User: Which surface does this nanobody cover on its target, a ClbS/DfsB family four-helix bundle protein from Achromobacter?

Target: MKPPASRQELLCNIHARHRQFRLEIATIPASHFRQAVRLWPDHGLHADAAMVLTDVILWNTMILQFANDLSSGPLASYYRADAMLSRVDHLSSLFQRHFAASSLHELEALTMVGQARIVDSVARHSETSLFDPSVGPVKTLGGKIQCFTCMAYADALSKLRRWKQVM

Starting nanobody: EVQLLESGGGLVQPGGSLRLSCAASGFTSSDSIDYWVRQAPGKGPEWVSTIDVKSGNTYYADSVKGRFTISRDNSKNTLYLQMNSLRAEDTAVYYCAKLDLNDIFNGGLYRGQGTLVTVSS

Backbone model:
């Protein structure tokens, strides 16, 4: 995906991906949302719709950790995101246990809160803070927010679509 | 270190009101997502309400909209659920929960032990 050049472009892309994700949630059969299936034959991933939504809650939380950390500046926020990536499997295990008994409605509501928080965080940043090219050889803060948001929603969308086909 | 303790449950007649409290002990931040979940006897858990503590935005399950109000007193580090026009269907153990956005690497996920609300004539 092309890096965003402005706050407006970043917000448009985040909203568009979230809208696609919400459309897939709307057709989850509530009576079966915890029915685990093998998503793909070649790598054995077993998941249900609840696990997919729980991972979105985790990713929204992780994105907020580096997007909200203005006290350390853009470079420190960038390195914090890399530390989070190295821990994602461990954090996923913690979130899956915490939300193991959550209803579909609870999980959906928390994904909506997470999206709203990311949008608010982006809106509060300056254009310079989001798109300052002096943040080393790596992507801008705005580019990183878009990349992880896109990855989280696209992964969830793919898993939900496959889950609906196989179940 | 962080503990959530619900209180304010009890027996009430249909149409009555109760106010639940959830006091947080230990260090917590004001950057959290706080919510209530309930579990009726023999049923699975049901989300009730969420407050985004930083923005003040609130969200409600359709089953409680217009009757329940979630709020937070940041000075007391306490989450509230005001429950009005109670019905027999509201009988459940009510749990408060918190996702502390500043503590995710140390767990950041908390749930209390619950308080029983019984709505019965």
């Amino acid at each position: 995906m092309k890096p965003p050049a402005s706050r407006q472009e970043l917000l448009c892309n985040i909203h568009a991906r979230h809208r696609q994700f919400r459309l897939e949630i709307a057709t989850i059969p509530a009576s079966h949302f915890r029915q685990a299936v093998r998503l793909w034959p070649d790598h054995g991933l077993h998941a249900d719709a609840a696990m997919v939504l729980t991972d979105v809650i985790l990713w929204n939380t992780m994105i907020l950790q580096f997007a909200n950390d203005l006290s350390s500046g853009p470079l420190a926020s960038y390195y914090r995101a890399d530390a989070m990536l190295s821990r994602v499997d461990h954090l996923s295990s913690l979130f899956q246990r915490h939300f193991a008994a959550s209803s579909l409605h609870e999980l959906e509501a928390l994904t909506m809160v997470g999206q709203a928080r990311i949008v608010d965080s982006v809106a509060r940043h300056s254009e310079t803070s989001l798109f300052d090219p002096s943040v080393g050889p790596v992507k801008t803060l705005g580019g990183k927010i878009q990349c992880f948001t896109c990855m989280a929603y696209a992964d969830a969308l793919s898993k939900l679509r496959r889950w609906k086909q196989v179940m | 270190e962080v503990q959530l303790l619900e209180s304010g449950g009890g027996l009430v007649q249909p149409g009555g009101s109760l106010r639940l409290s959830c006091a947080a002990s230990g260090f917590t931040s004001s950057d959290s997502i706080d919510y209530w979940v309930r579990q009726a006897p023999g049923k699975g858990p049901e989300w009730v309400s969420t407050i985004d503590v930083k923005s003040g935005n609130t969200y409600y399950a359709d089953s409680v909209k217009g009757r329940f109000t979630i709020s937070r007193d940041n000075s007391k580090n306490t989450l509230y659920l005001q429950m009005n026009s109670l019905r027999a269907e509201d009988t459940a153990v009510y749990y408060c929960a918190k996702l502390d956005l500043n503590d995710i690497f140390n767990g950041g996920l908390y749930r209390g032990q619950g308080t029983l609300v019984t709505v019965s004539s």

Reply: It covers a mostly helical face, where the target's hydrophobic F95, L110 and V113 lie among polar Q65, H98, E106 and R117. All three binder CDRs and some framework residues take part. Numbering runs sequentially along each chain, without an antibody scheme. All structures and binding effects here come from computation rather than measurement.

User: Binder D103, in CDR3, has no lasting target contact. What does the mutation D103H do?

Reply: It is expected to help, and this variant becomes the parent sequence. Histidine makes no lasting contact either, so the contacts leave the gain unexplained.

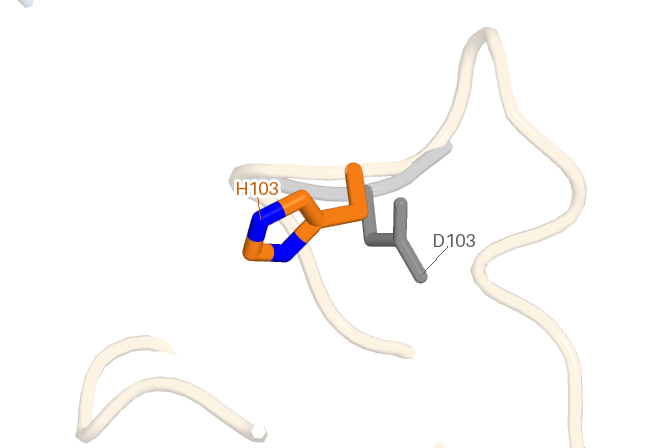
D103H, with the old side chain gray and the new orange; target residues, blue in close-ups, are too distant to appear. Dashes in these pictures mark polar contacts in a single prediction; a bond that most other predictions lack is treated as absent in the text.

User: CDR3's L99 rests against target F95. What about L99W?

Reply: This is expected to hurt badly. No reliable pose emerges, perhaps because tryptophan is too bulky for the space leucine fills.

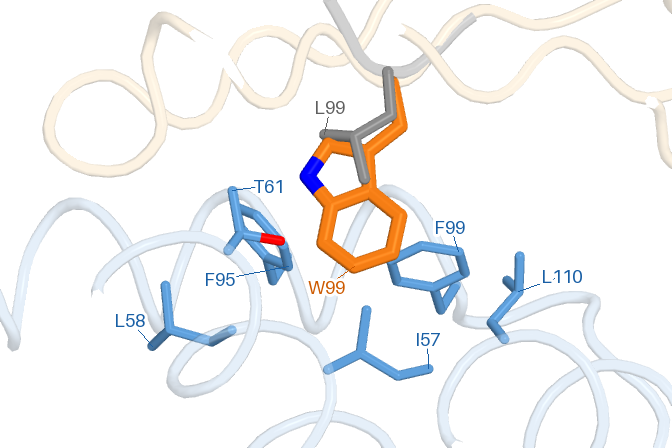
L99W laid onto the parent's pose, with target L58, T61, F95 and F99.

User: CDR3's L109 touches target L94, F95 and H98. How does L109A fare?

Reply: It is expected to help greatly and joins the parent sequence. Alanine keeps only target H98, but binder N102 gains hydrogen bonds to target Q65 and N68. A smaller side chain may let the loop settle better.

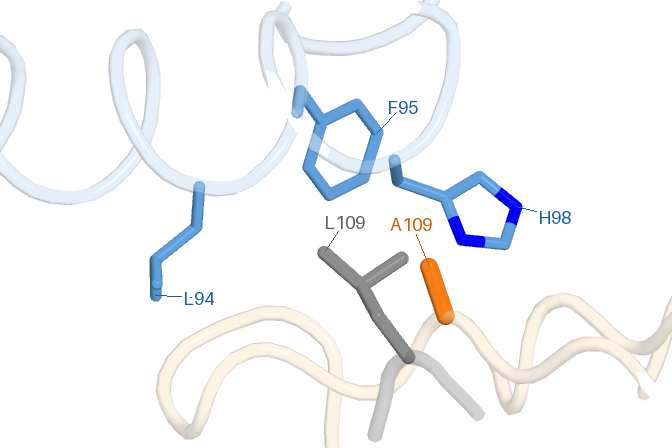
L109A beside target L94, F95 and H98.

User: In CDR2, D52 forms a salt bridge with target R117. And D52N?

Reply: The swap is expected to hurt severely. The variant has no dependable pose, and since asparagine is similar in size, the lost negative charge is the likely cause.

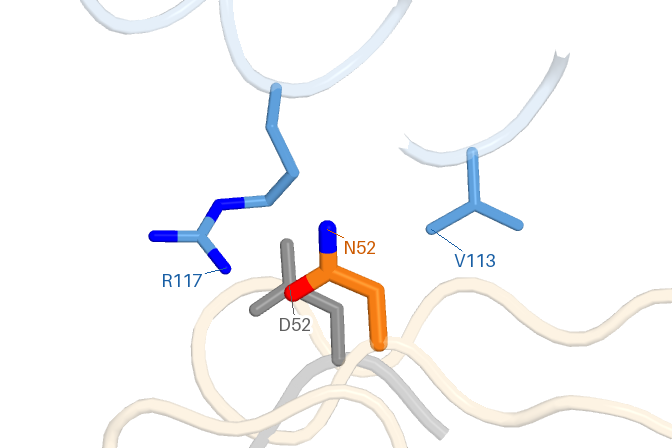
D52N with target V113 and R117.

User: What about N57S, at a CDR2 position without a steady target partner?

Reply: It is expected to hurt. Serine also lacks a partner, so the contacts offer no reason.

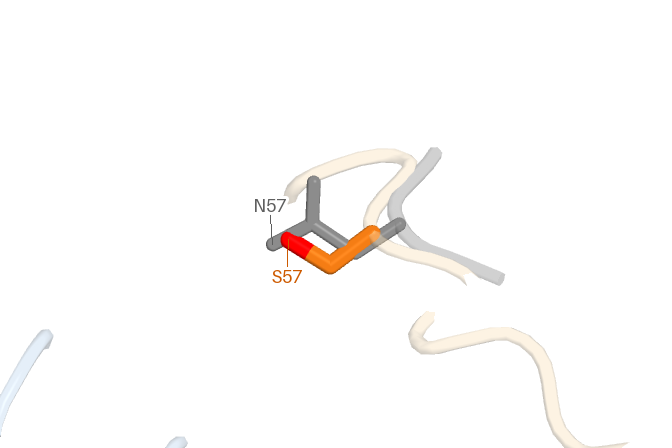
N57S, with no target residue near enough to draw.

User: CDR2's K54 sits near target R117, another positive charge. What does K54Q do?

Reply: It is expected to make little difference, so lysine stays. Glutamine touches and hydrogen-bonds to target R117, which suggests that relieving this repulsion is worth little overall.

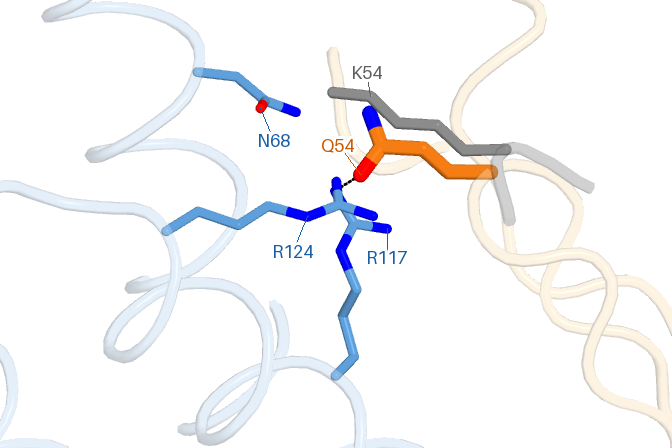
K54Q among target N68, R117 and R124.

User: CDR3's F105 lies against target M62, Q65 and M84, with a backbone hydrogen bond to Q65. What happens with F105L?

Reply: Leucine is expected to hurt. It retains only target M84, and binder N102 loses both hydrogen bonds. The larger ring probably spans this patch better.

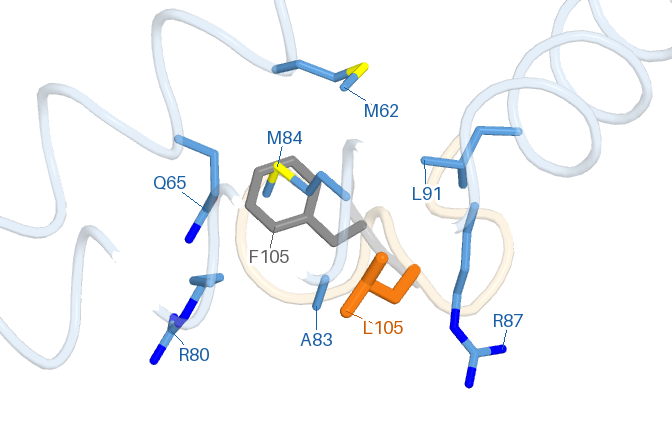
F105L near target M62, Q65, M84 and R87.

User: Binder H103 now just grazes target Q65. How about H103S?

Reply: That is expected to hurt considerably. Serine gains a backbone hydrogen bond to target Q65, but binder N102 loses its own, and binder I104 leaves target M62. Histidine may support the loop's shape indirectly.

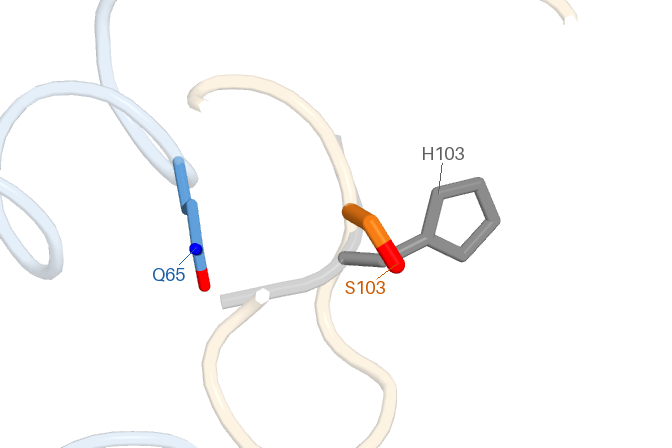
H103S beside target Q65.

User: Binder A109 touches target H98. What comes of A109Y?

Reply: Tyrosine is expected to hurt sharply. It reaches target F99 as well as H98, but binder Y35 loses its hydrogen bond to H98. As with leucine, bulk here seems to disturb neighboring contacts.

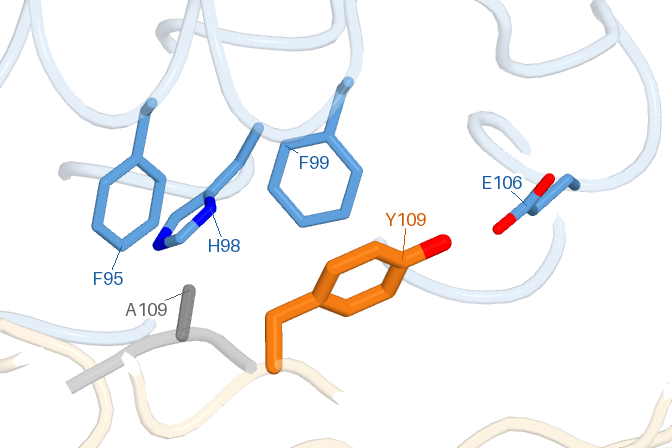
A109Y with target F95, H98, F99 and E106.

User: CDR3's N102 has a hydrogen bond to target N68 and a backbone one to Q65. And N102L?

Reply: This mutation is expected to hurt a great deal. Leucine finds no steady partner, and binder W47 and I104 lose target H105 and M62, respectively. Despite some new contacts elsewhere, leucine may seat the loop less well.

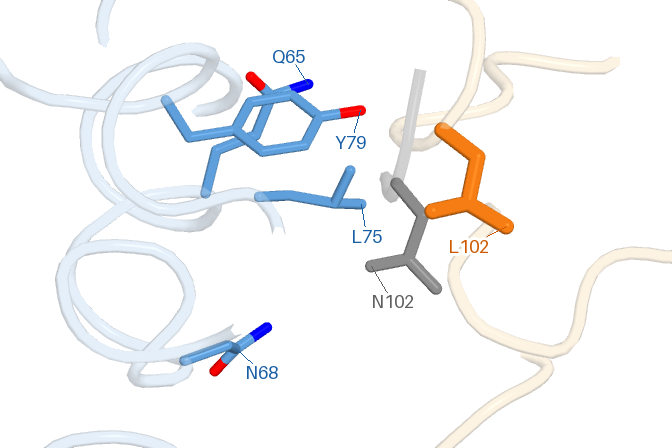
N102L near target Q65, N68, L75 and Y79.

User: What if F105S replaces the binder ring that meets target M62, Q65 and M84?

Reply: It is expected to hurt heavily. Serine makes a backbone hydrogen bond to target R87 but gives up the ring's packing, probably being too small and polar for the methionines.

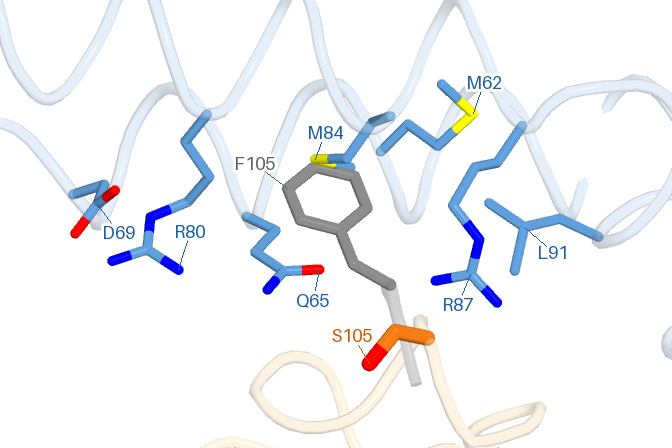
F105S with target M62, Q65, M84 and R87.

User: CDR1's Y35 hydrogen-bonds to target H98 and E106 and presses against E106 and L110. What about Y35N?

Reply: Asparagine is expected to hurt badly. No convincing pose results, plausibly because the short amide cannot reach tyrosine's partners.

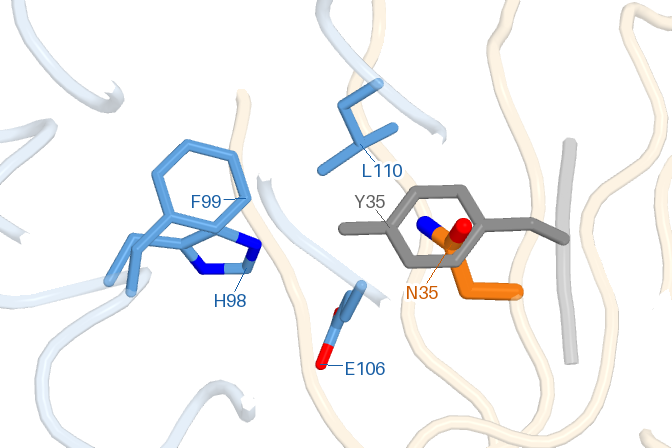
Y35N among target H98, F99, E106 and L110.

User: And Y35I, replacing that same tyrosine?

Reply: This too is expected to hurt greatly. The binder adopts a different pose, with isoleucine against target E106 and A109. Together, the two variants suggest a need for tyrosine's combination of reach, ring and hydroxyl.

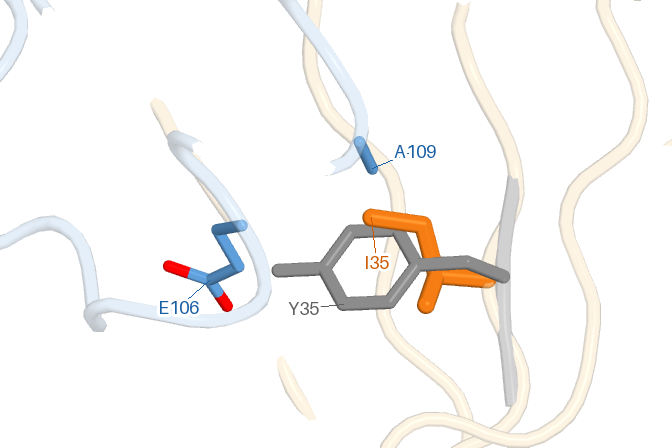
Y35I with target E106 and A109, the old binder laid onto the new pose.

User: How does F105T fare, where the binder's phenylalanine contacts target M62, Q65 and M84?

Reply: Threonine is expected to hurt severely. It keeps target M84 and adds a backbone hydrogen bond to target R87. Both small polar replacements do worse than leucine, so hydrophobic bulk probably matters.

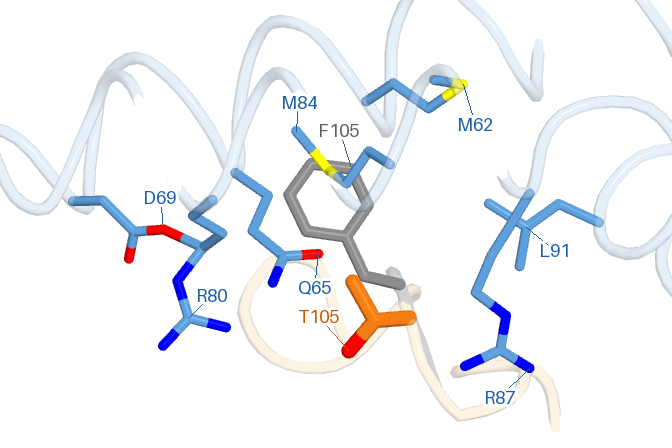
F105T beside target M62, Q65, M84 and R87.

User: CDR3's I104 nestles against target T61, M62 and F95, with a backbone hydrogen bond to Q65. What does I104V do?

Reply: Removing that one carbon is expected to hurt substantially. Valine holds target T61 and Q65 but loses M62 and F95, apparently lacking the reach.

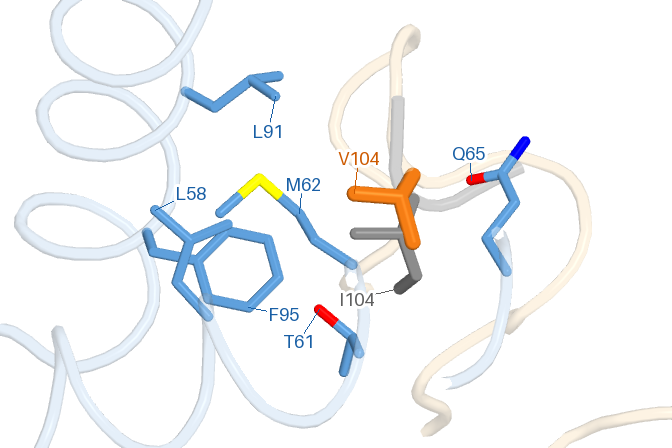
I104V among target T61, M62, Q65 and F95.

User: CDR3's L101 touches target T61 and L64. And L101V?

Reply: It is expected to hurt. Valine meets target L64 and Q65, while binder Y35 and N102 each lose a hydrogen bond. The shorter side chain may pull the loop out of position.

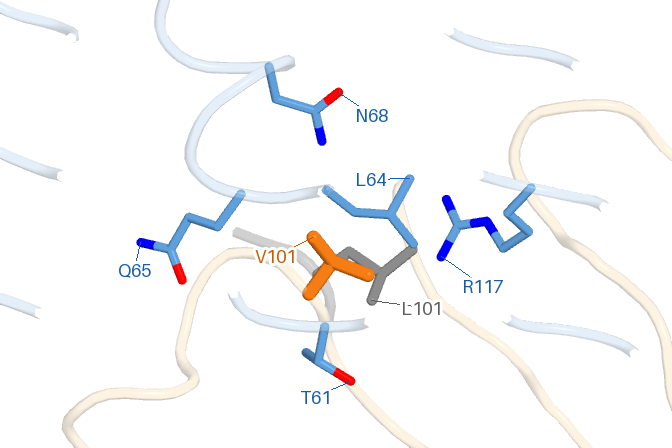
L101V near target T61, L64 and Q65.

User: What about N102Y, replacing the binder asparagine bonded to target Q65 and N68?

Reply: Tyrosine is expected to help and enters the parent sequence. It only brushes target Q65, but the pose shifts: binder I33, Y59 and L99 gain target R117, A116 and F99, respectively, while some other contacts go. The benefit may come from this reseating, which leucine does not produce.

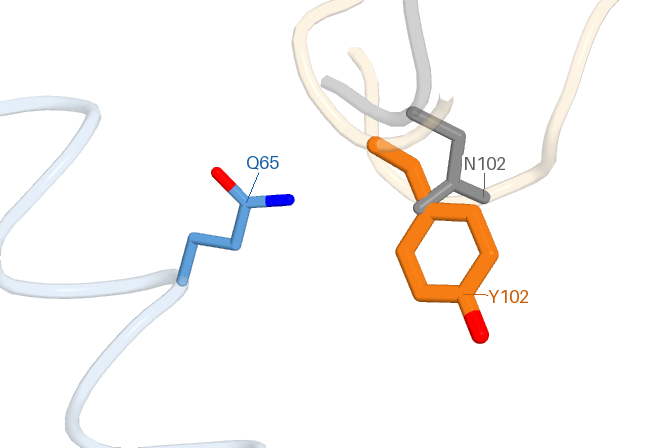
N102Y with target Q65, the old binder laid onto the new pose.

User: Which design comes out best, and what does this target want?

Reply: The best carries D103H, L109A and N102Y, which together are expected to help greatly over the start.

Final nanobody: EVQLLESGGGLVQPGGSLRLSCAASGFTSSDSIDYWVRQAPGKGPEWVSTIDVKSGNTYYADSVKGRFTISRDNSKNTLYLQMNSLRAEDTAVYYCAKLDLYHIFNGGAYRGQGTLVTVSS

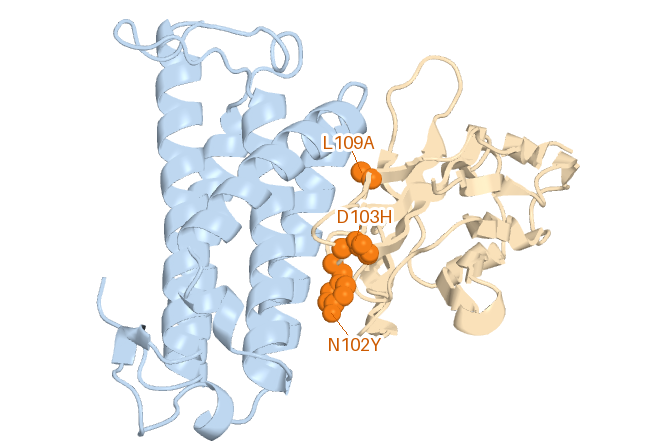
The final complex, target pale blue and binder pale orange, with side chains that differ from the start as orange spheres.

The predictions favor two polar anchors: binder Y35, hydrogen-bonding to target H98, and negatively charged binder D52, pairing with target R117. Binder L99 and L101 cover the hydrophobic area around target F95. Binder W47 and Y59 lie on target V113, and binder R111 pairs with target E106, though no variant tests these three.

In CDR3, the predictions favor leucines at 99 and 101, tyrosine at 102, histidine at 103 and a small side chain at 109. They also prefer the full hydrophobic bulk of binder I104 and F105, although those comparisons precede the pose shift, after which I104 meets target R87 and F105 has no steady contact. In the binder, they argue against adding bulk at 99 or 109, neutralizing D52, and shrinking Y35, N57, L101, I104 or F105.